Researcher: The target is 30S ribosomal protein 3, chloroplastic, from Chrysochromulina, possibly just one domain: MKLELKILWSNNFLGLAIDQTSTKCRLPITSYYFWPKTEAWEQLKIELAFKPWIKDREKAHILNSAAEVMNFWRANRNSEPFKEVINHFPDVNIVKINT

The starting nanobody, numbered sequentially, is: EVQLQESGGGLVQAGGSLRLSCAASGSGFRIGSMGWYRQAPGKQREVVAVIKRDGTALYVDSVKGRFTISRDNAKNTVYLQMNSLKPEDTAVYYCNVFVRGPGPYFEWGKGTLVTVSS

Predicted complex (target, then binder):
């Protein structure tokens, strides 16, 4: 089982959520949190804290990945073609949404 | 920089109660979620309870119905009322807070020891 970061990418916000996945199933382990309107990174960390079956190393890794996406979005949301966003994060499930 | 001051730990008999407090102080900050974690000897640190700024409280199953987390936003203080204590609740209890603002982060207290004797 491994963690997957899911991103809804918009020029105005990010949606962030985490699933636990395997070849046979997908388990949503957090809700979606929308940033910067809410403190999404705070909320993801809180939800992960209550999942004791997930190793601390995996929690740290996925939260670091979330922070990297959030920093990249802040710097590039208006200037970077979406294809380049996907190429920059090949291990993150990023979907563009129109708002 | 945020500084955390924990208090309220001690020795108590099984079935007894303790109330932990943790006050956050400093300048130029806002506190988001606040919470308590614990670490028993030879074990990893685990979450006990978290309270969000809107008052939403979350508990690990082993303490539901026995522990109550609360906060005083005017004092930036979080409390943990621990009732019906068991020997397995023996641990160092750590305060944890989310510090909002430029460069947000989680801050940890130094810990307060709770010992529950049988």
């Amino acid at each position: 089982m491994k963690l997957e970061l899911k991103i809804l990418w918009s020029n105005n916000f990010l949606g962030l959520a985490i699933d636990q996945t395997s070849t046979k199933c997908r388990l949503p382990i957090t809700s979606y949190y929308f940033w910067p309107k809410t403190e999404a990174w705070e909320q993801l960390k809180i939800e992960l804290a209550f999942k004791p079956w997930i190793k601390d190393r995996e929690k740290a890794h996925i939260l670091n990945s979330a922070a990297e996406v959030m920093n990249f979005w802040r710097a590039n949301r208006n200037s970077e073609p979406f294809k380049e966003v996907i190429n920059h994060f090949p291990d993150v499930n990023i979907v563009k949404i129109n708002t | 920089e945020v500084q955390l001051q924990e208090s309220g730990g001690g020795l108590v008999q099984a079935g007894g109660s303790l109330r932990l407090s943790c006050a956050a102080s400093g300048s130029g900050f806002r506190i988001g979620s606040m919470g308590w974690y614990r670490q028993a000897p030879g074990k990893q640190r685990e979450v006990v309870a978290v309270i969000k700024r809107d008052g939403t409280a979350l508990y690990v199953d082993s303490v539901k119905g026995r522990f109550t987390i609360s906060r005083d936003n005017a004092k930036n203080t979080v409390y943990l009322q621990m009732n019906s204590l068991k020997p397995e609740d023996t641990a160092v209890y750590y305060c944890n807070v989310f510090v909002r603002g430029p460069g947000p982060y989680f801050e940890w207290g130094k810990g307060t020891l709770v010992t529950v004797s049988s």

Modeller: All structures and binding effects here are computed predictions, not laboratory measurements.

Researcher: What does Gly32→Ser/Phe98→Leu do to the nanobody?

Modeller: Predicted affinity is much lower. In CDR3, Phe98 lies against the target's Glu39, Trp41 and Glu42, while Gly32 in CDR1 only grazes Glu42. The candidate has no reliable pose. Losing the aromatic ring may matter, but either swap could be responsible.

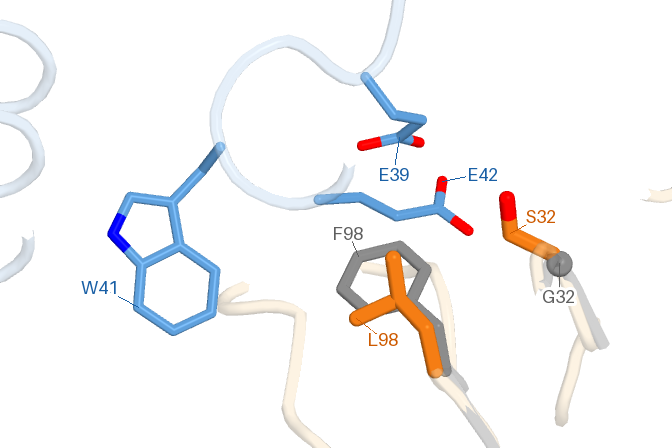
Phe98→Leu and Gly32→Ser overlaid on the earlier pose near Glu39, Trp41 and Glu42, with old side chains gray, new ones orange and target residues blue. Only one of the repeated predictions is pictured each time, with dashes for its possible hydrogen bonds; a bond that most other predictions lack is treated as absent in the text.

Researcher: And Leu58→Ala/Phe98→Met?

Modeller: The modelled interface deteriorates sharply, leaving no trustworthy placement. Leu58 in CDR2 normally rests on the target's Phe50. Alanine offers less hydrophobic surface there, and methionine lacks Phe98's flat ring, so both could contribute.

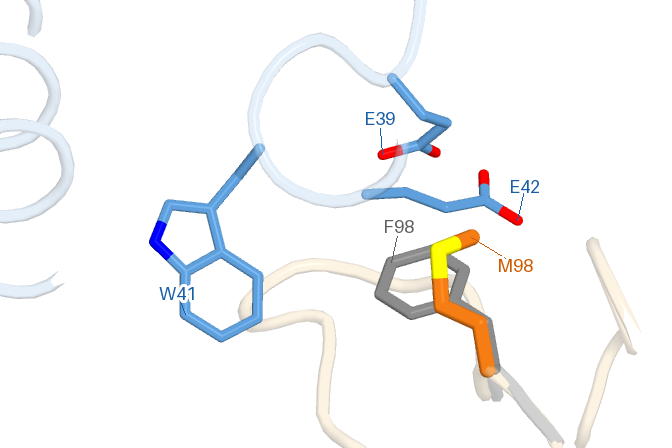
Phe98→Met overlaid on the earlier pose near Glu39, Trp41 and Glu42.

Researcher: How does Lys52→Gln/Arg100→Tyr fare?

Modeller: It is a far poorer predicted binder, with no dependable pose. Lys52 in CDR2 hydrogen-bonds to the target's Gln43, while Arg100 in CDR3 contacts Glu39 and forms a salt bridge with Glu42. Removing both positive charges near this acidic patch is a possible cause.

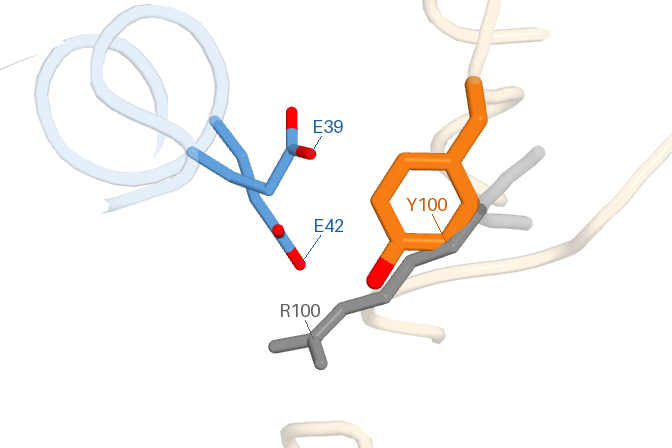
Arg100→Tyr beside the target's Glu39 and Glu42.

Researcher: What about Arg100→Thr alone?

Modeller: That is expected to hurt. The short, neutral threonine loses the bridge to the target's Glu42 and hardly reaches Glu39. The cost may come from giving up these contacts with nothing gained elsewhere.

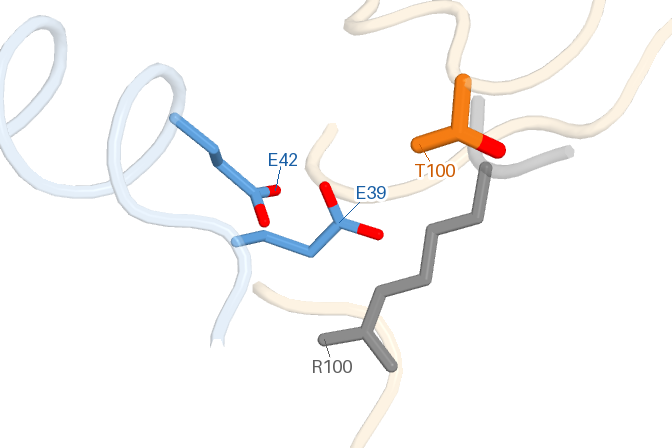
Arg100→Thr beside the target's Glu39 and Glu42.

Researcher: What happens with Ser33→Thr in CDR1?

Modeller: Predicted affinity is much lower, and the pose becomes uncertain. Ser33 hydrogen-bonds to the target's Glu42 through both backbone and side chain. Threonine keeps the hydroxyl but adds a methyl branch, which suggests that room is tight.

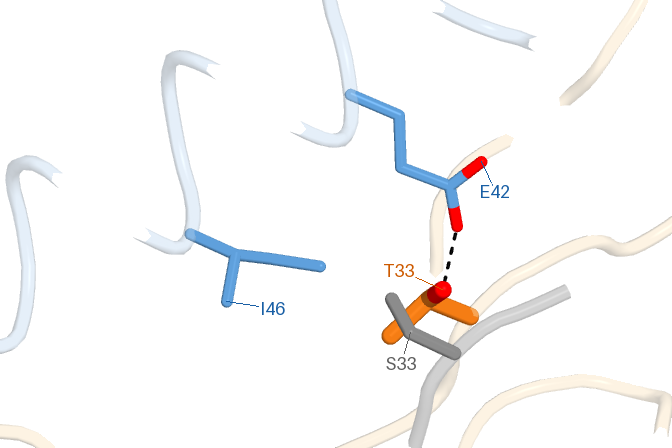
Ser33→Thr beside the target's Glu42 and Ile46.

Researcher: And Leu58→Ile/Arg100→Lys?

Modeller: Predicted affinity is essentially unchanged, so the starting design remains the reference. Isoleucine covers the target's Phe50 as leucine does. Lysine keeps contact with Glu39 but drops the Glu42 salt bridge, which therefore looks dispensable.

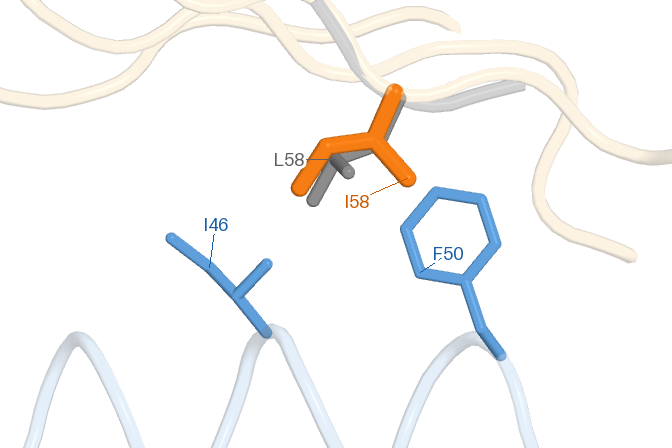
Leu58→Ile beside the target's Ile46 and Phe50.

Researcher: What comes of Ser33→Ala/Phe106→Glu?

Modeller: The modelled interface improves, making this the reference. In CDR3, Phe106 lay against the target's Trp41, Glu42 and Lys45; glutamate instead pairs with Lys45 in a salt bridge. Ala33 loses the hydroxyl's bond but nestles against Glu42 and keeps the backbone bond. The binder's Lys52 also reaches Ile46, and Phe98 trades Glu39 for Lys45 and Ile46. Charge pairing plausibly helps, though neither swap is isolated.

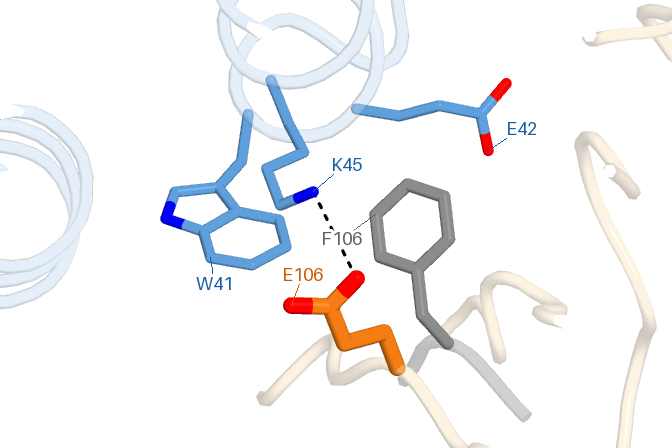
Phe106→Glu beside the target's Trp41, Glu42 and Lys45.

Researcher: From there, what does Ala33→Lys do?

Modeller: It is expected to hurt badly, and no credible pose emerges. A positive charge might seem suited to the target's Glu42, but the binder's backbone is already within hydrogen-bonding distance of it. Lysine is probably too long for that space.

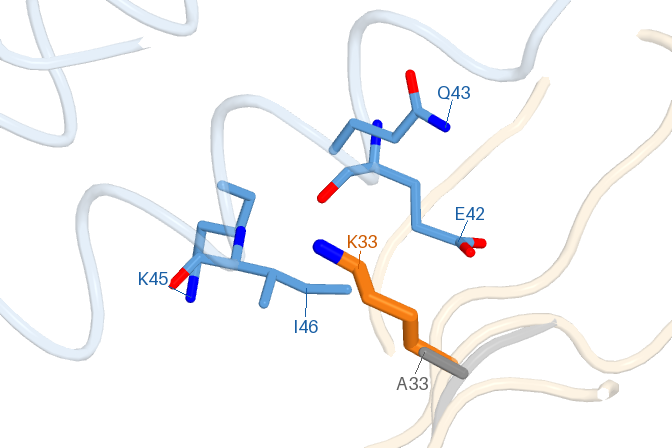
Ala33→Lys overlaid on the earlier pose near Glu42, Gln43, Lys45 and Ile46.

Researcher: And Ala33→Asp/Phe98→Tyr?

Modeller: This candidate is a much poorer predicted binder, without a settled pose. Aspartate would put extra bulk and negative charge beside the target's Glu42. Tyrosine adds a hydroxyl to the ring contacting Trp41, Glu42, Lys45 and Ile46. I suspect the aspartate, but the effects cannot be separated.

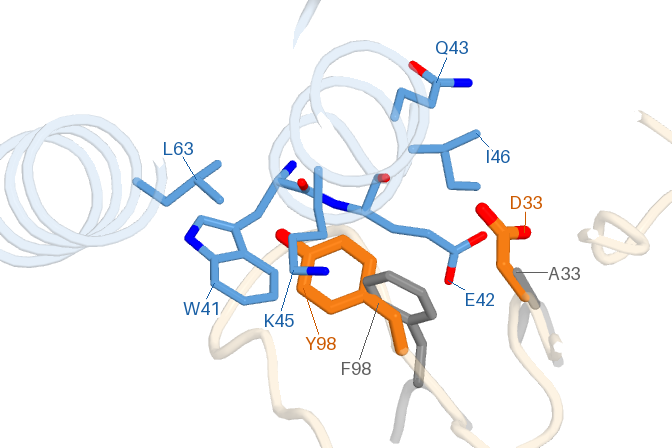
Phe98→Tyr and Ala33→Asp overlaid on the earlier pose near Trp41, Glu42, Lys45 and Ile46.

Researcher: What about Gly32→Lys/Leu58→Gly/Tyr59→Trp?

Modeller: The modelled interface deteriorates severely, with no reliable placement. Gly32 only brushes the target's Glu42, and Tyr59 in CDR2 only brushes Phe50. Glycine at 58 removes a side chain that does cover Phe50, one possible cause alongside the added bulk at the other positions.

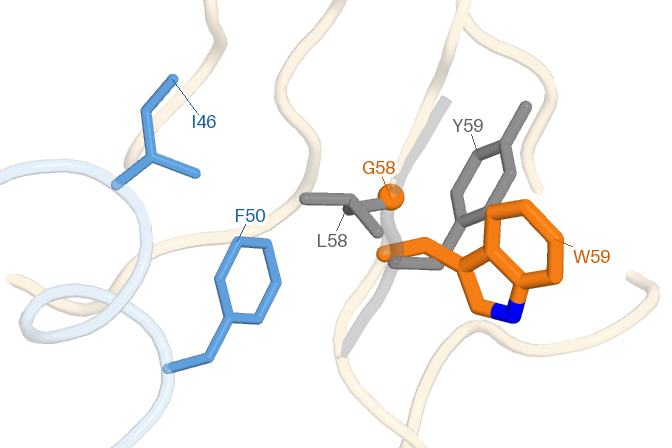
Tyr59→Trp and Leu58→Gly overlaid on the earlier pose near Ile46 and Phe50.

Researcher: How does Arg100→Lys do by itself?

Modeller: Predicted affinity is higher, and this becomes the reference. Lysine again keeps the target's Glu39 and gives up the Glu42 bridge. Elsewhere, the binder's framework Gln44 bonds to the backbone of Asp56, and Tyr105 in CDR3 settles against Trp41 and Ala67. The benefit may come from that wider adjustment.

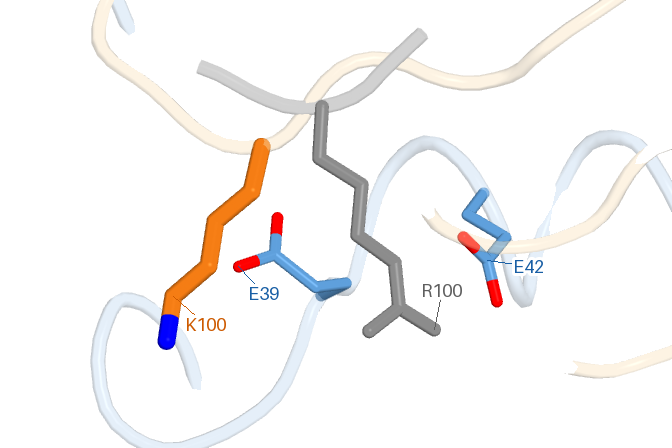
Arg100→Lys beside the target's Glu39 and Glu42.

Researcher: And Ala33→Ile?

Modeller: Predicted affinity is far lower. Isoleucine keeps alanine's hold on the target's Glu42 and adds Ile46, but the binder's Val50 loses Ile46 and Tyr105 leaves Trp41 and Ala67. Pro104 picks up Trp41 and Met70, and Gln44 bonds to Ile54's backbone, evidently without compensating. The branched side chain probably displaces its neighbours.

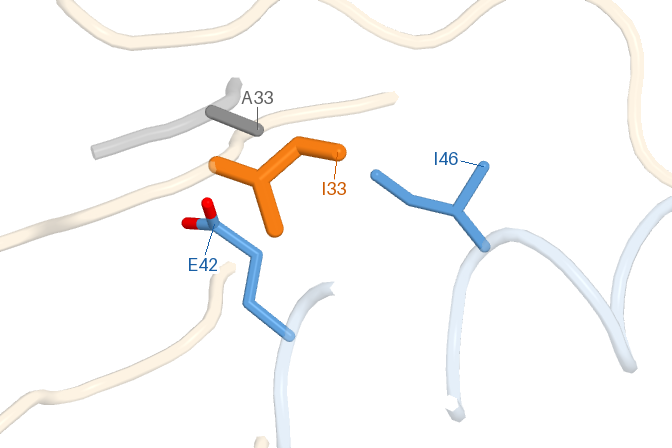
Ala33→Ile beside the target's Glu42 and Ile46.

Researcher: What does Gly32→Lys/Leu58→Met/Phe98→Asn give?

Modeller: A poorer predicted binder. Lys32 reaches the target's Glu39, and Met58 touches Ile46 as well as Phe50. Asn98 stays against Glu42 and hydrogen-bonds to Lys45, but lacks the ring's contacts with Trp41 and Ile46. That lost surface may outweigh the gains, though three swaps blur the cause.

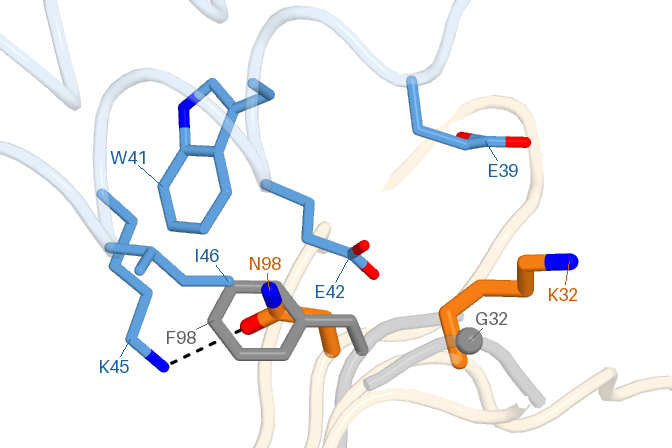
Phe98→Asn and Gly32→Lys near the target's Glu39, Trp41, Glu42, Lys45 and Ile46.

Researcher: What happens with Glu106→Ile?

Modeller: It is expected to hurt greatly, leaving the pose in doubt. Glu106 lies against the target's Trp41 and pairs with Lys45. Isoleucine cannot answer that positive charge, so this single swap supports a real role for the modelled salt bridge.

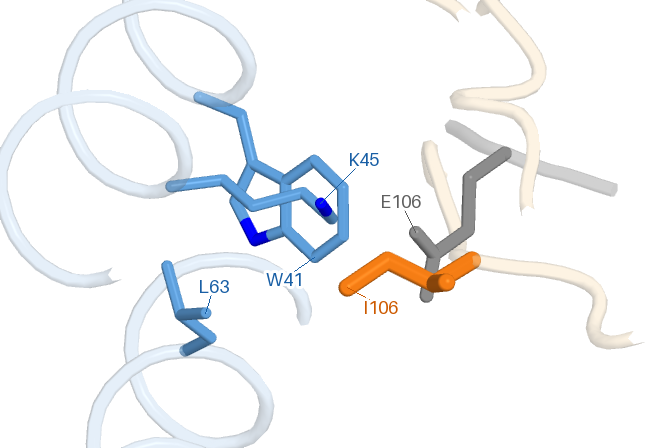
Glu106→Ile beside the target's Trp41 and Lys45.

Researcher: And Phe98→Trp/Tyr105→Trp?

Modeller: The modelled interface deteriorates sharply. Trp98 gains the target's Glu39 but loses Lys45 and Ile46. Tyr105 contacted Trp41, Ala67 and Met70 and hydrogen-bonded to Asn71, whereas Trp105 merely skims Trp41. The binder's Pro104 moves onto Trp41 and Ala67, but Glu106 loses Trp41 and Gln44 its Asp56 bond. The larger rings may fit poorly together.

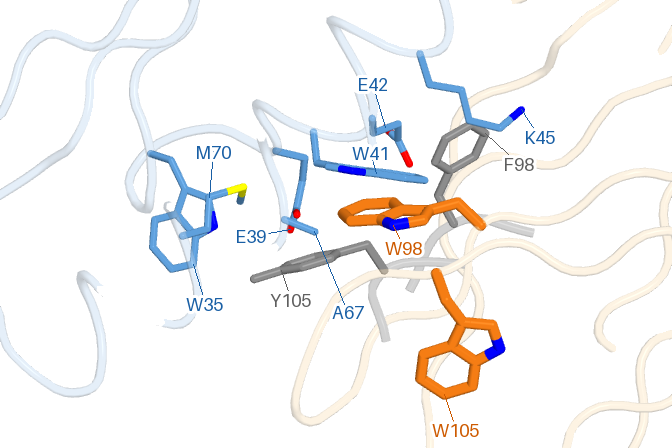
Phe98→Trp and Tyr105→Trp near the target's Glu39, Trp41, Lys45, Ala67 and Met70.

Researcher: How about Ala33→Ser/Lys100→Pro?

Modeller: This is a better predicted binder and the new reference. Serine restores the side-chain hydrogen bond to the target's Glu42. Pro100 scarcely meets Glu39, but the binder's Pro102 now touches Trp35 and forms a backbone-to-backbone bond with Asn71. Tyr105 leaves Trp41 and Ala67, and Gln44 switches from Asp56's backbone to Ile54's. Proline may reshape CDR3 usefully, though serine could equally explain the gain.

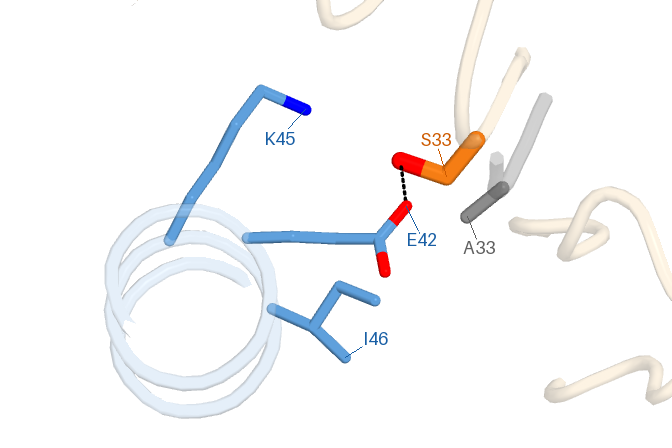
Ala33→Ser beside the target's Glu42, Lys45 and Ile46.

Researcher: And Phe98→Tyr/Gly103→Arg/Tyr105→Ser?

Modeller: Predicted affinity is higher, so this becomes the reference. Tyr98 keeps the ring's contacts with the target's Glu39, Trp41 and Glu42 and adds a hydrogen bond to Glu39. Where Gly103 in CDR3 only grazed Ala67 and Asn71, arginine lies along both, hydrogen-bonds to Asn64 and forms a salt bridge with Glu68. Position 105 remains marginal at Trp41, and Pro102 loses Trp35. The new polar contacts probably help, but no swap earns sole credit.

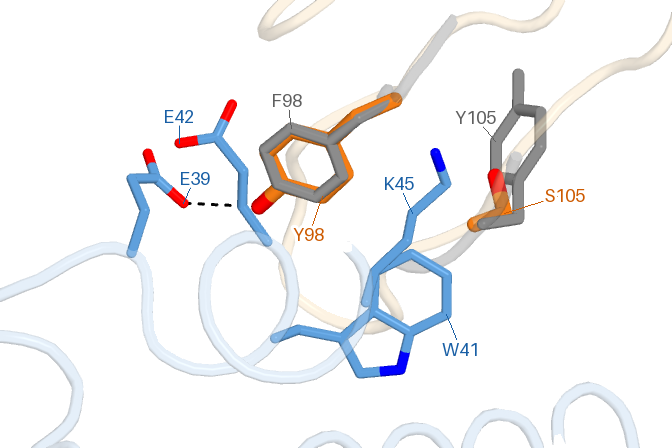
Phe98→Tyr and Tyr105→Ser near the target's Glu39, Trp41, Glu42 and Lys45.

Researcher: Which design is best overall?

Modeller: That last candidate, a far better predicted binder than the start, with a confidently modelled interface. It carries Phe98→Tyr/Arg100→Pro/Gly103→Arg/Tyr105→Ser/Phe106→Glu, with position 33 back at serine: EVQLQESGGGLVQAGGSLRLSCAASGSGFRIGSMGWYRQAPGKQREVVAVIKRDGTALYVDSVKGRFTISRDNAKNTVYLQMNSLKPEDTAVYYCNVYVPGPRPSEEWGKGTLVTVSS

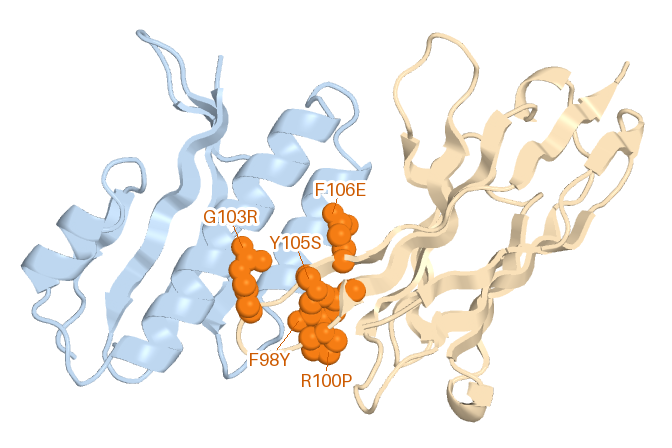
The final complex, with the target pale blue, the binder pale orange and side chains that differ from the start as orange spheres.

Researcher: So what does this target want from a binder?

Modeller: The predictions favor close complementarity to the target helix running from Trp41 to Phe50. Binder position 33 should be tiny, serine or alanine, with its backbone bonded to Glu42. Position 98 does best with phenylalanine or tyrosine against Trp41 and Glu42, and 106 with glutamate opposite Lys45. Tyr37, Val47, Val50 and Leu58 on the binder cover the hydrophobic Ile46, Ala49 and Phe50, while Gln44 bonds to the following loop.

The best model also reaches a second target helix, with the binder's Arg103 at Asn64 and Glu68 and Pro104 against Ala67 and Met70. Position 100 needs no salt bridge, and its value seems to depend on how the loop settles.

The predictions argue against branched, long or charged residues at 33 and isoleucine at 106. Less certainly, since these came with other swaps, they disfavor shrinking Leu58, removing the ring at 98 and putting tryptophan at both 98 and 105.